User: The target is an Rrf2 family transcriptional regulator from Eubacteriales, possibly just one domain: MRIDTKCSIGIHCMILIAVYGDKCKLTSEIISKSTGCNNVIIRNILSKFKKRGFISIARGVGGTVMNCNLGDISIWDIYSVLDDKEPAKIIGIHPNPYEKCPVGHCIEDILNEPYRRIGDAIKNEMKKYTLDKIVDEFYKKESQWEDVLKR

The starting design is a 79-residue minibinder: NKEADKIFKEFVERPEKVEGLSSEEVKEAYEKFLETAKRLVEKGLLSEADIKFLKMLYEVLLEQAEKKEKKKKKKKKKQ

Folding the sequences together gives this model.
């Protein structure tokens, strides 16, 4: 079991749009090049972000720009747009346990509460990381890299 | 840094009008960009990250121009 990498691809897209969307015509092909992700997948991600109101896409061969404040978008918001699982279901329970076995009969009821608590913890932690802080971290890392190049 | 943003957009927008531009014309625009960007970095008006992003952008634009030229060659061969 693992969390889908679609969230990291989504964050990558959002950093590009936040940093460069107002500076150039940021198309899905340019975003695809940077992410290394197939352009069809990128267009699907951008469509979901547009529907959620995070970004705007200009008509025709237009670029992509931010449509809300960076501090209002958390990792949780990006994750939940791309994967709409409720916190309780982030960690999956195996389907079709044998109901005639006492353990099989009870396993879902046993795991529901601990998995809900773990899922809530994941959600709450994801909410702490907003896009403005993530973009700030990008600028910090970029500045450190430039300092190394200057020696 | 409104001045740096204006210069950045000026260099980006010209290659974005690639319809009708040959791959050679895109390459010429890229070389001109490199000369200007080098001076802007020395003046602190562009970052190294900006230059790396613009290089990637020009790479995409060049690939698009080359694709259009390949399509034109295939069309001429079929005549």
């Amino acid at each position: 079991m693992r969390i889908d990498t679609k969230c990291s691809i989504g964050i990558h897209c959002m950093i590009l749009i936040a940093v460069y969307g107002d500076k150039c015509k940021l198309t899905s092909e340019i975003i695809s090049k940077s992410t290394g992700c197939n352009n069809v997948i990128i267009r699907n991600i951008l469509s979901k972000f547009k529907k959620r109101g995070f970004i705007s896409i200009a008509r025709g061969v237009g670029g992509t720009v931010m449509n809300c404040n960076l501090g209002d978008i958390s990792i949780w918001d990006i994750y939940s747009v791309l994967d709409d699982k409720e916190p309780a279901k982030i960690i999956g329970i195996h389907p079709n346990p044998y109901e005639k076995c006492p353990v099989g009969h009870c396993i879902e009821d046993i795991l529901n509460e601990p998995y809900r608590r773990i899922g809530d913890a994941i959600k709450n932690e994801m909410k702490k990381y907003t896009l403005d802080k993530i973009v700030d971290e990008f600028y910090k890392k970029e500045s450190q890299w430039e300092d190394v190049l200057k020696r | 840094n409104k001045e740096a943003d204006k210069i950045f957009k000026e260099f980006v927008e010209r290659p974005e009008k690639v319809e009708g531009l040959s791959s050679e014309e895109v390459k010429e625009a890229y070389e001109k960009f490199l000369e200007t960007a080098k001076r802007l970095v020395e003046k602190g008006l562009l970052s190294e990250a900006d230059i790396k992003f613009l290089k990637m952008l020009y790479e995409v634009l060049l690939e698009q121009a080359e694709k259009k030229e390949k399509k034109k060659k295939k069309k001429k061969k079929k005549q």

Where do they meet?

Reply: The target's site comprises helical residues L16, Y20, K23, E29, I30, K33, S34, F138 and E142, and loop residues C24, L26, W145, E146, V148 and L149. The binder meets it mainly with helix 3, aided by helix 1. Every structure and binding outcome here is computed, not measured.

User: Binder M56, in helix 3, rests against target K33 and S34. Would M56L help or hurt the interaction?

Reply: Hurt, by prediction, so M56 stays. The mutant has no reliably modelled position on the target, leaving no contacts to explain why this conservative swap fares poorly here.

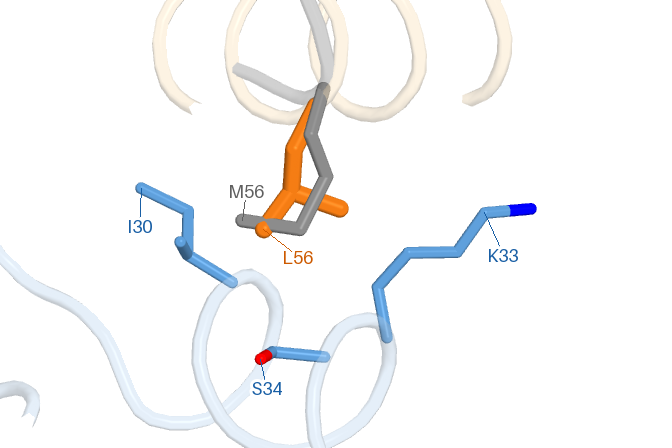
M56L near target I30, K33 and S34, with the old side chain gray, the new one orange and target residues blue. Here and below, any dashes link polar atoms that lie close in one sampled model; the text follows the consensus of the predictions, so the two can differ.

User: Binder F8, in helix 1, lies against target Y20 and K23. Is the F8Y mutant a stronger binder?

Reply: No, it is predicted to bind about as well, and F8 stays. Tyrosine keeps the K23 contact but leaves Y20, suggesting some tolerance in how this ring sits.

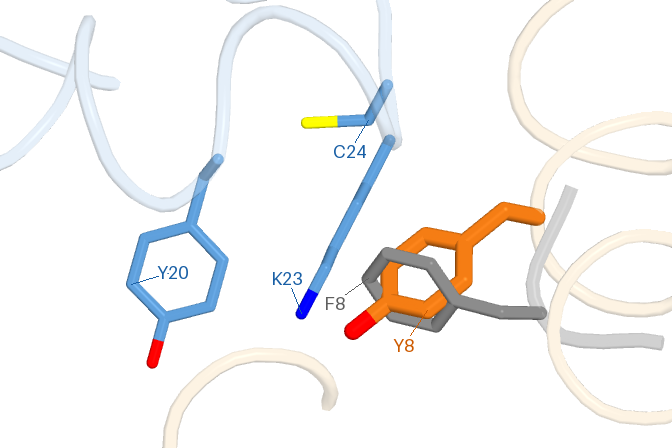
F8Y near target Y20, K23 and C24, with the old binder overlaid on the new pose.

User: Binder F53, in helix 3, nestles against target Y20 and C24. What happens with F53V?

Reply: Predicted binding gets much weaker, and the complex becomes uncertain. Valine is probably too short to fill the hydrophobic space the ring occupies. F53 stays.

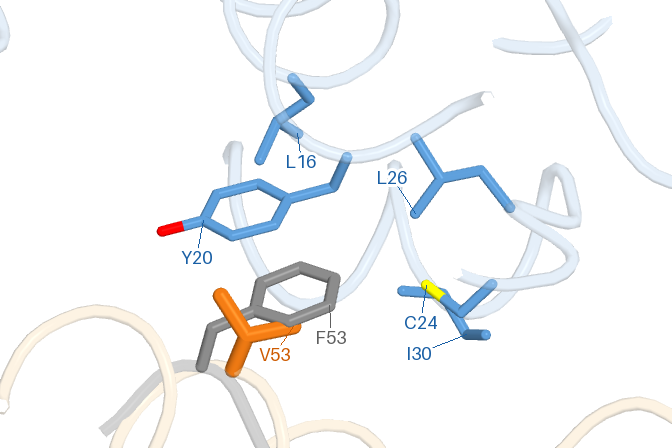
F53V near target L16, Y20, C24, L26 and I30.

User: Binder K9, in helix 1, touches target K23 and hydrogen-bonds to the target's D22 backbone. Does K9F/F53L make the binder bind better?

Reply: No, it is predicted to bind far worse, with no dependable pose, and is dropped. Phenylalanine cannot make lysine's hydrogen bond, and leucine lacks the flat ring at 53. Either could matter.

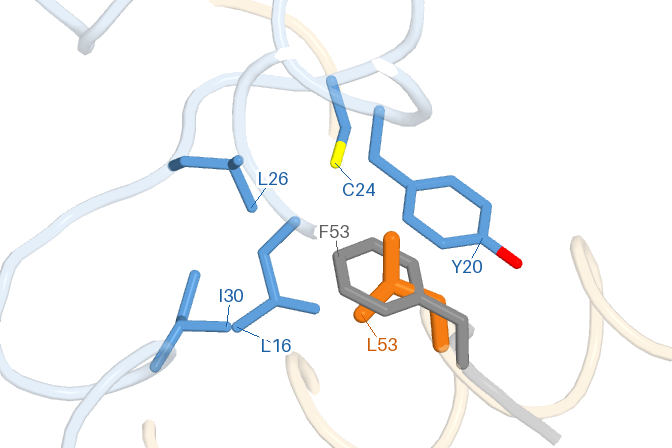
F53L near target L16, Y20, C24, L26 and I30.

User: Binder K52, in helix 3, leans on target W145. What is your best estimate for K52M?

Reply: It strengthens binding, by this estimate, and the mutant becomes the parent sequence. M52 keeps W145 and also reaches target V148. A flexible, uncharged side chain likely suits this greasy patch better than one with a charged tip.

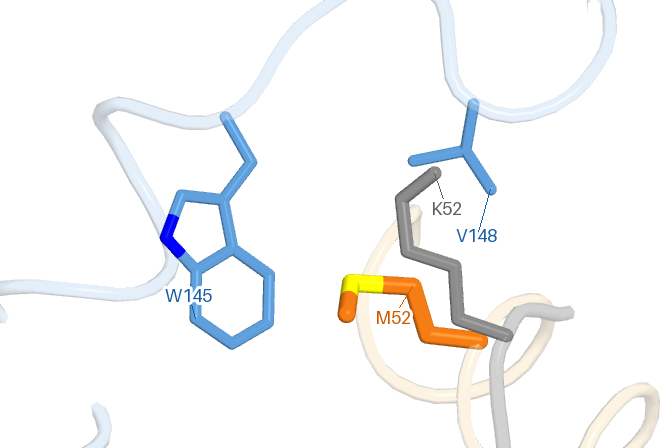
K52M near target W145 and V148.

User: Binder V12, in helix 1, touches target C24. In helix 3, F53 now meets target Y20, C24 and L26, and L57 meets target I30. Would V12W/F53Y/L57F help or hurt?

Reply: Hurt badly, in the prediction, so none is kept. No trustworthy pose emerges. All three side chains grow and may crowd the area around target C24 and I30, but their effects cannot be separated.

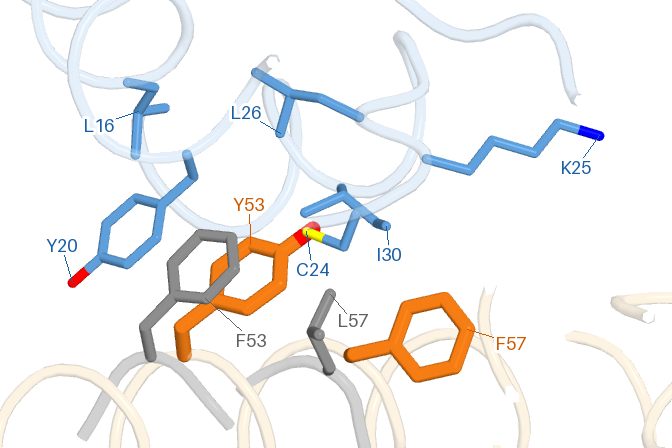
F53Y and L57F near target L16, Y20, C24, K25, L26 and I30.

User: Binder Q64, in helix 3, hydrogen-bonds to target E29. Is F53I/Q64N, which also replaces that ring, a stronger binder?

Reply: No, it is predicted to be much weaker, with its placement unresolved, and is dropped. Isoleucine may fill the ring's space poorly, as suspected for valine, and the shorter asparagine may not reach E29.

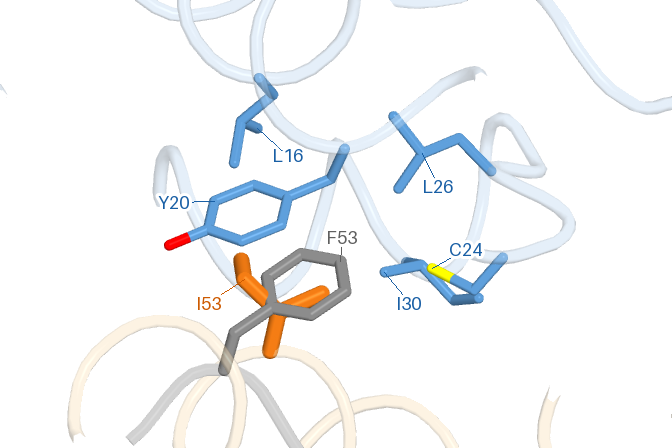
F53I near target L16, Y20, C24, L26 and I30.

User: Binder E48, early in helix 3, touches target W145 and hydrogen-bonds to the target's V148 backbone. What happens if we pair E48H with F53Y?

Reply: Predicted binding gets weaker, so the parent sequence stands. H48 trades those contacts for target E146 and L149, while Y53 keeps target Y20 and C24 but loses L26. The hydroxyl may be unwelcome in that nonpolar space, though E48H could also be responsible.

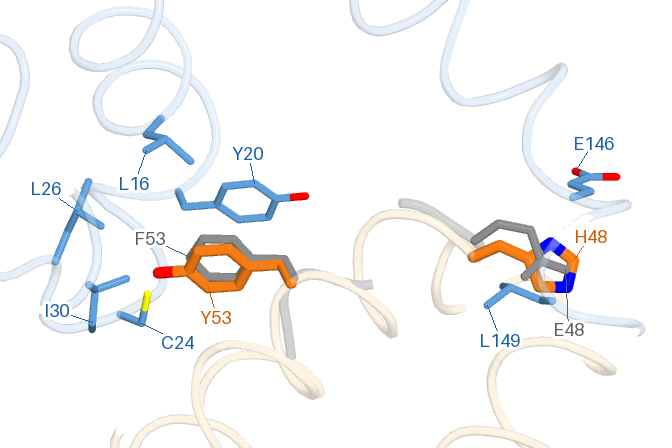
F53Y and E48H near target L16, Y20, C24, L26, I30, E146 and L149.

User: Binder D50, in helix 3, grazes target Y20, and Q64 has its bond to target E29. Does D50H/Q64Y bind better?

Reply: No, modelled binding is worse, and neither edit is kept. H50 only brushes target Y20 and K23, Y64 finds no lasting partner, and binder S47 loses its hydrogen bond to target E142. Losing these polar links plausibly accounts for the decline.

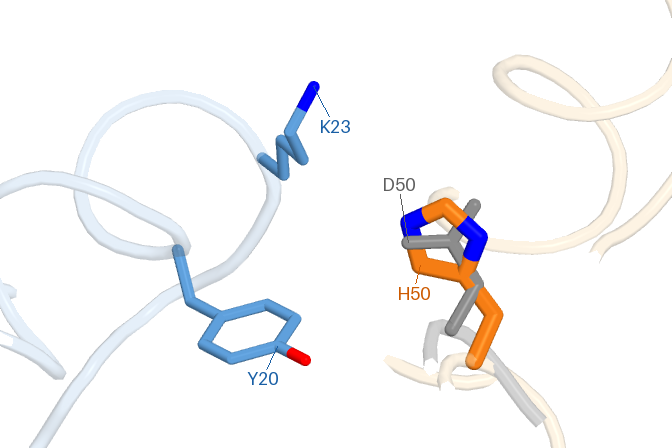
D50H near target Y20 and K23.

User: Binder E24, in helix 2, has no stable target contact, while I51, in helix 3, sits against target V148 and L149. Does E24K/I51F strengthen, weaken or preserve binding?

Reply: Strengthens, by this estimate, and both edits join the parent sequence. Neither new residue touches the target consistently in this model, so the contacts don't explain the gain.

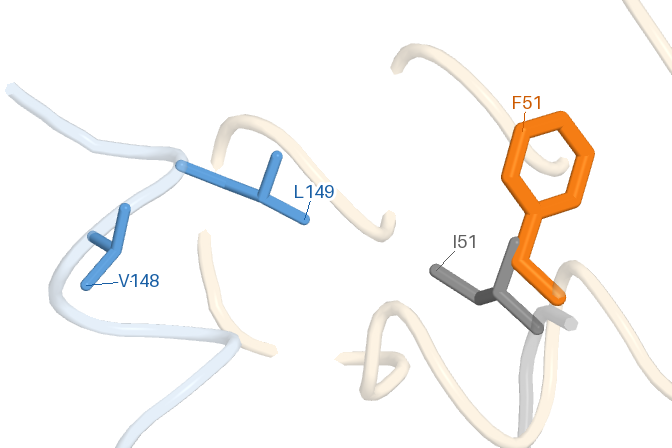
I51F near target V148 and L149.

User: Binder F53 now contacts target Y20, C24 and I30, and M56 still meets target K33 and S34. Would F53T/M56W help or hurt?

Reply: Hurt severely, by prediction, leaving no credible pose, so both are discarded. Small, polar threonine probably leaves a gap where the ring sat, and tryptophan may be too bulky against the target's helix.

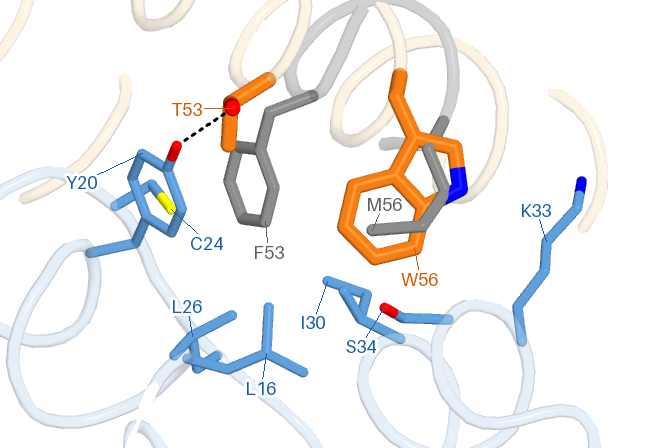
F53T and M56W near target L16, Y20, C24, L26, I30, K33 and S34.

User: Binder E48 now touches target W145, E146 and L149, and its backbone hydrogen-bonds to E146. With M56 placed as before, is E48R/M56L a stronger binder?

Reply: No, it is expected to bind about as well, so the parent sequence is unchanged. R48 lies against target W145 and hydrogen-bonds to its backbone, while L56 keeps target K33 and S34. Binder F53 gains target L16, and binder V60 and Q64 engage target E29, perhaps offsetting the contacts lost at 48. Leucine is tolerated here, so its earlier cost seems to depend on context.

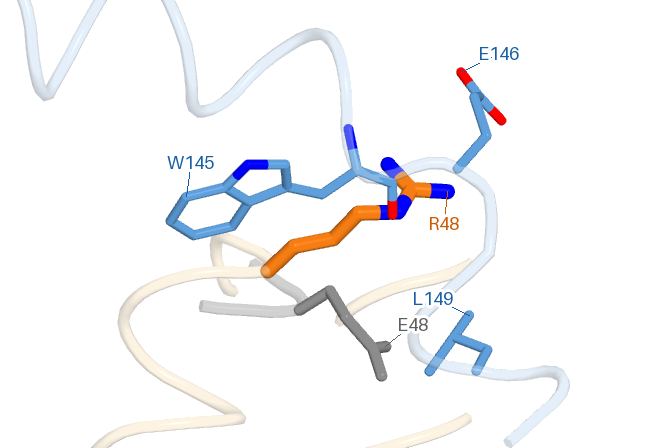
E48R near target W145, E146 and L149.

User: Binder T36, in helix 2, makes no regular contact with the target. What happens with T36E/E48R/M56L?

Reply: Predicted binding improves, and all three enter the parent sequence. R48 meets target W145 and V148, and L56 meets target I30 and K33. Binder K38 gains target L149, while binder A49 gains target F138 and a backbone hydrogen bond to target Y20. Only T36E distinguishes this from the previous mutant, yet E36 stays off the target. Its effect is presumably indirect, perhaps through how the binder's helices settle.

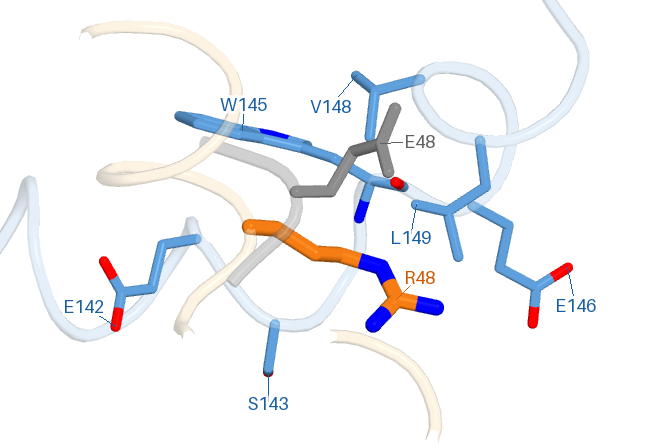
E48R near target E142, S143, W145, E146, V148 and L149.

User: Binder E63, in helix 3, lies against target K33 and forms a salt bridge with it. K77, in the binder's tail, has no persistent contact. Does E63D/K77P bind better?

Reply: Yes, predicted binding goes up, and this is the new parent sequence. D63 keeps the salt bridge, and P77 remains off the target. A shorter acid might hold that pairing with less flexibility, but neither edit can be credited alone.

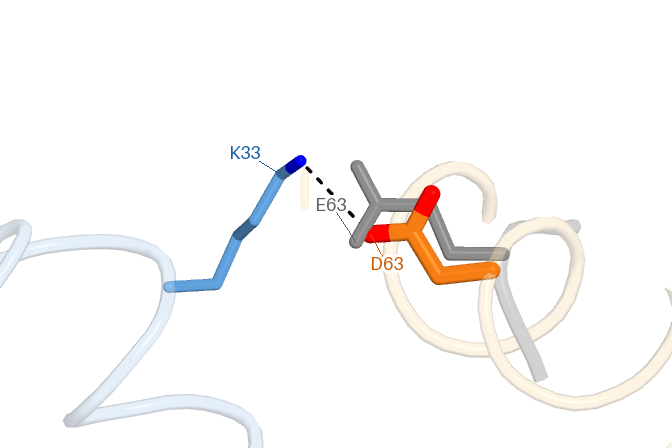
E63D near target K33.

User: Binder A37, in helix 2, has no settled target contact, and L57 rests on target I30. What is your estimate for A37G/L57M?

Reply: It weakens binding, by this estimate, and is set aside. M57 touches target C24 as well as I30, and G37 gains nothing. Binder R48 shifts toward target E146 and L149, losing its bond to the W145 backbone. Binder V41 loses target L149, and binder A49 loses its bond to target Y20. Glycine may loosen helix 2, or methionine may fit less snugly.

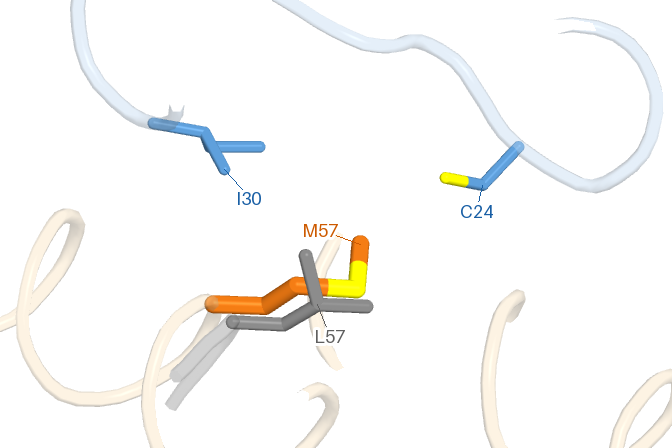
L57M near target C24 and I30.

User: Binder D50 now hydrogen-bonds to target Y20, while K70, in helix 3, holds no regular contact. Would D50N/K70R help or hurt?

Reply: Neither, really, by prediction, so the parent sequence stays. N50 keeps the bond, suggesting it needs no negative charge, and R70 stays clear of the target. Binder V41, R48 and A49 lose the same contacts as in the previous mutant, so those losses alone probably don't explain that decline.

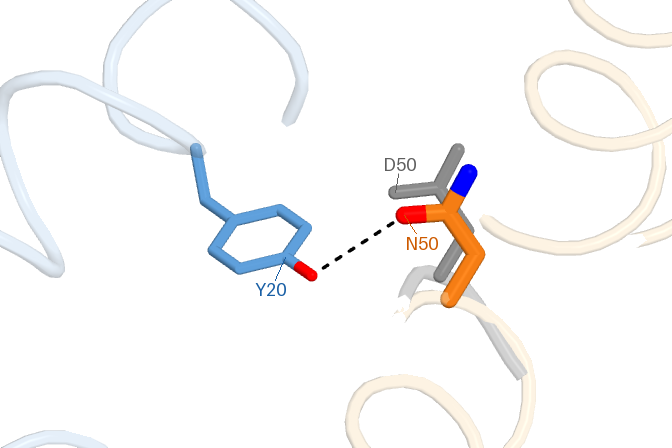
D50N near target Y20.

User: Binder L56 sits against target I30, K33 and S34, and nearby E59 just skims target K33. Is L56H/E59Y a stronger binder?

Reply: No, it is predicted to be far weaker and is not kept. H56 retains K33 and S34 and hydrogen-bonds to the I30 backbone, while Y59 only brushes K33. Binder K67 comes close to the like-charged target K33. Binder R48 and D50 lose their bonds to target W145 and Y20, and binder V60 leaves target E29. Likely causes are a polar ring replacing nonpolar packing and the removal of an acid beside K33.

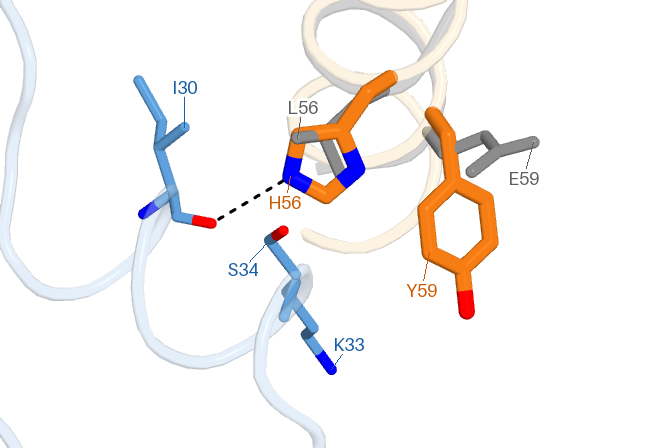
L56H and E59Y near target I30, K33 and S34.

User: Which design is best overall?

Reply: The one carrying E24K/T36E/E48R/I51F/K52M/M56L/E63D/K77P, predicted to bind far better than the start, with a confidently modelled interface: NKEADKIFKEFVERPEKVEGLSSKEVKEAYEKFLEEAKRLVEKGLLSRADFMFLKLLYEVLLDQAEKKEKKKKKKKPKQ

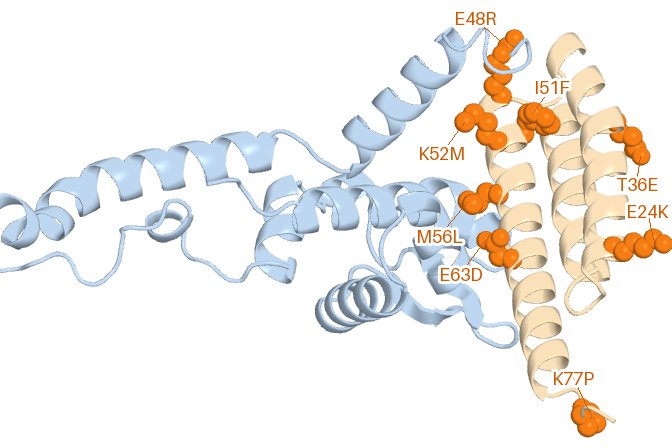
The whole final complex, with the target pale blue, the binder pale orange and side chains that differ from the start as orange spheres.

User: What does this target want from a binder?

Reply: The predictions favor a largely hydrophobic helix 3 face, with phenylalanine at 53 against target Y20, C24 and L26. Aliphatic L56, L57 and V60 on the binder cover the area around target I30 and K33. Methionine at 52 suits target W145 and V148. Nearby, binder R48 and A49 engage target E142 and W145, and binder V41 and F51 meet target L149 in the final model. Helix 1 adds an aromatic ring at 8 by target K23 and valine at 12 by target C24.

At the polar edges, they favor an acid at 63 for target K33, glutamine at 64 for target E29, and aspartate or asparagine at 50 for target Y20.

Above all, they argue against replacing F53, since every mutant that does so is predicted to bind worse. Bulky or polar rings at 56 and extra bulk at 12 and 57 also look risky, though that evidence comes only from combined edits.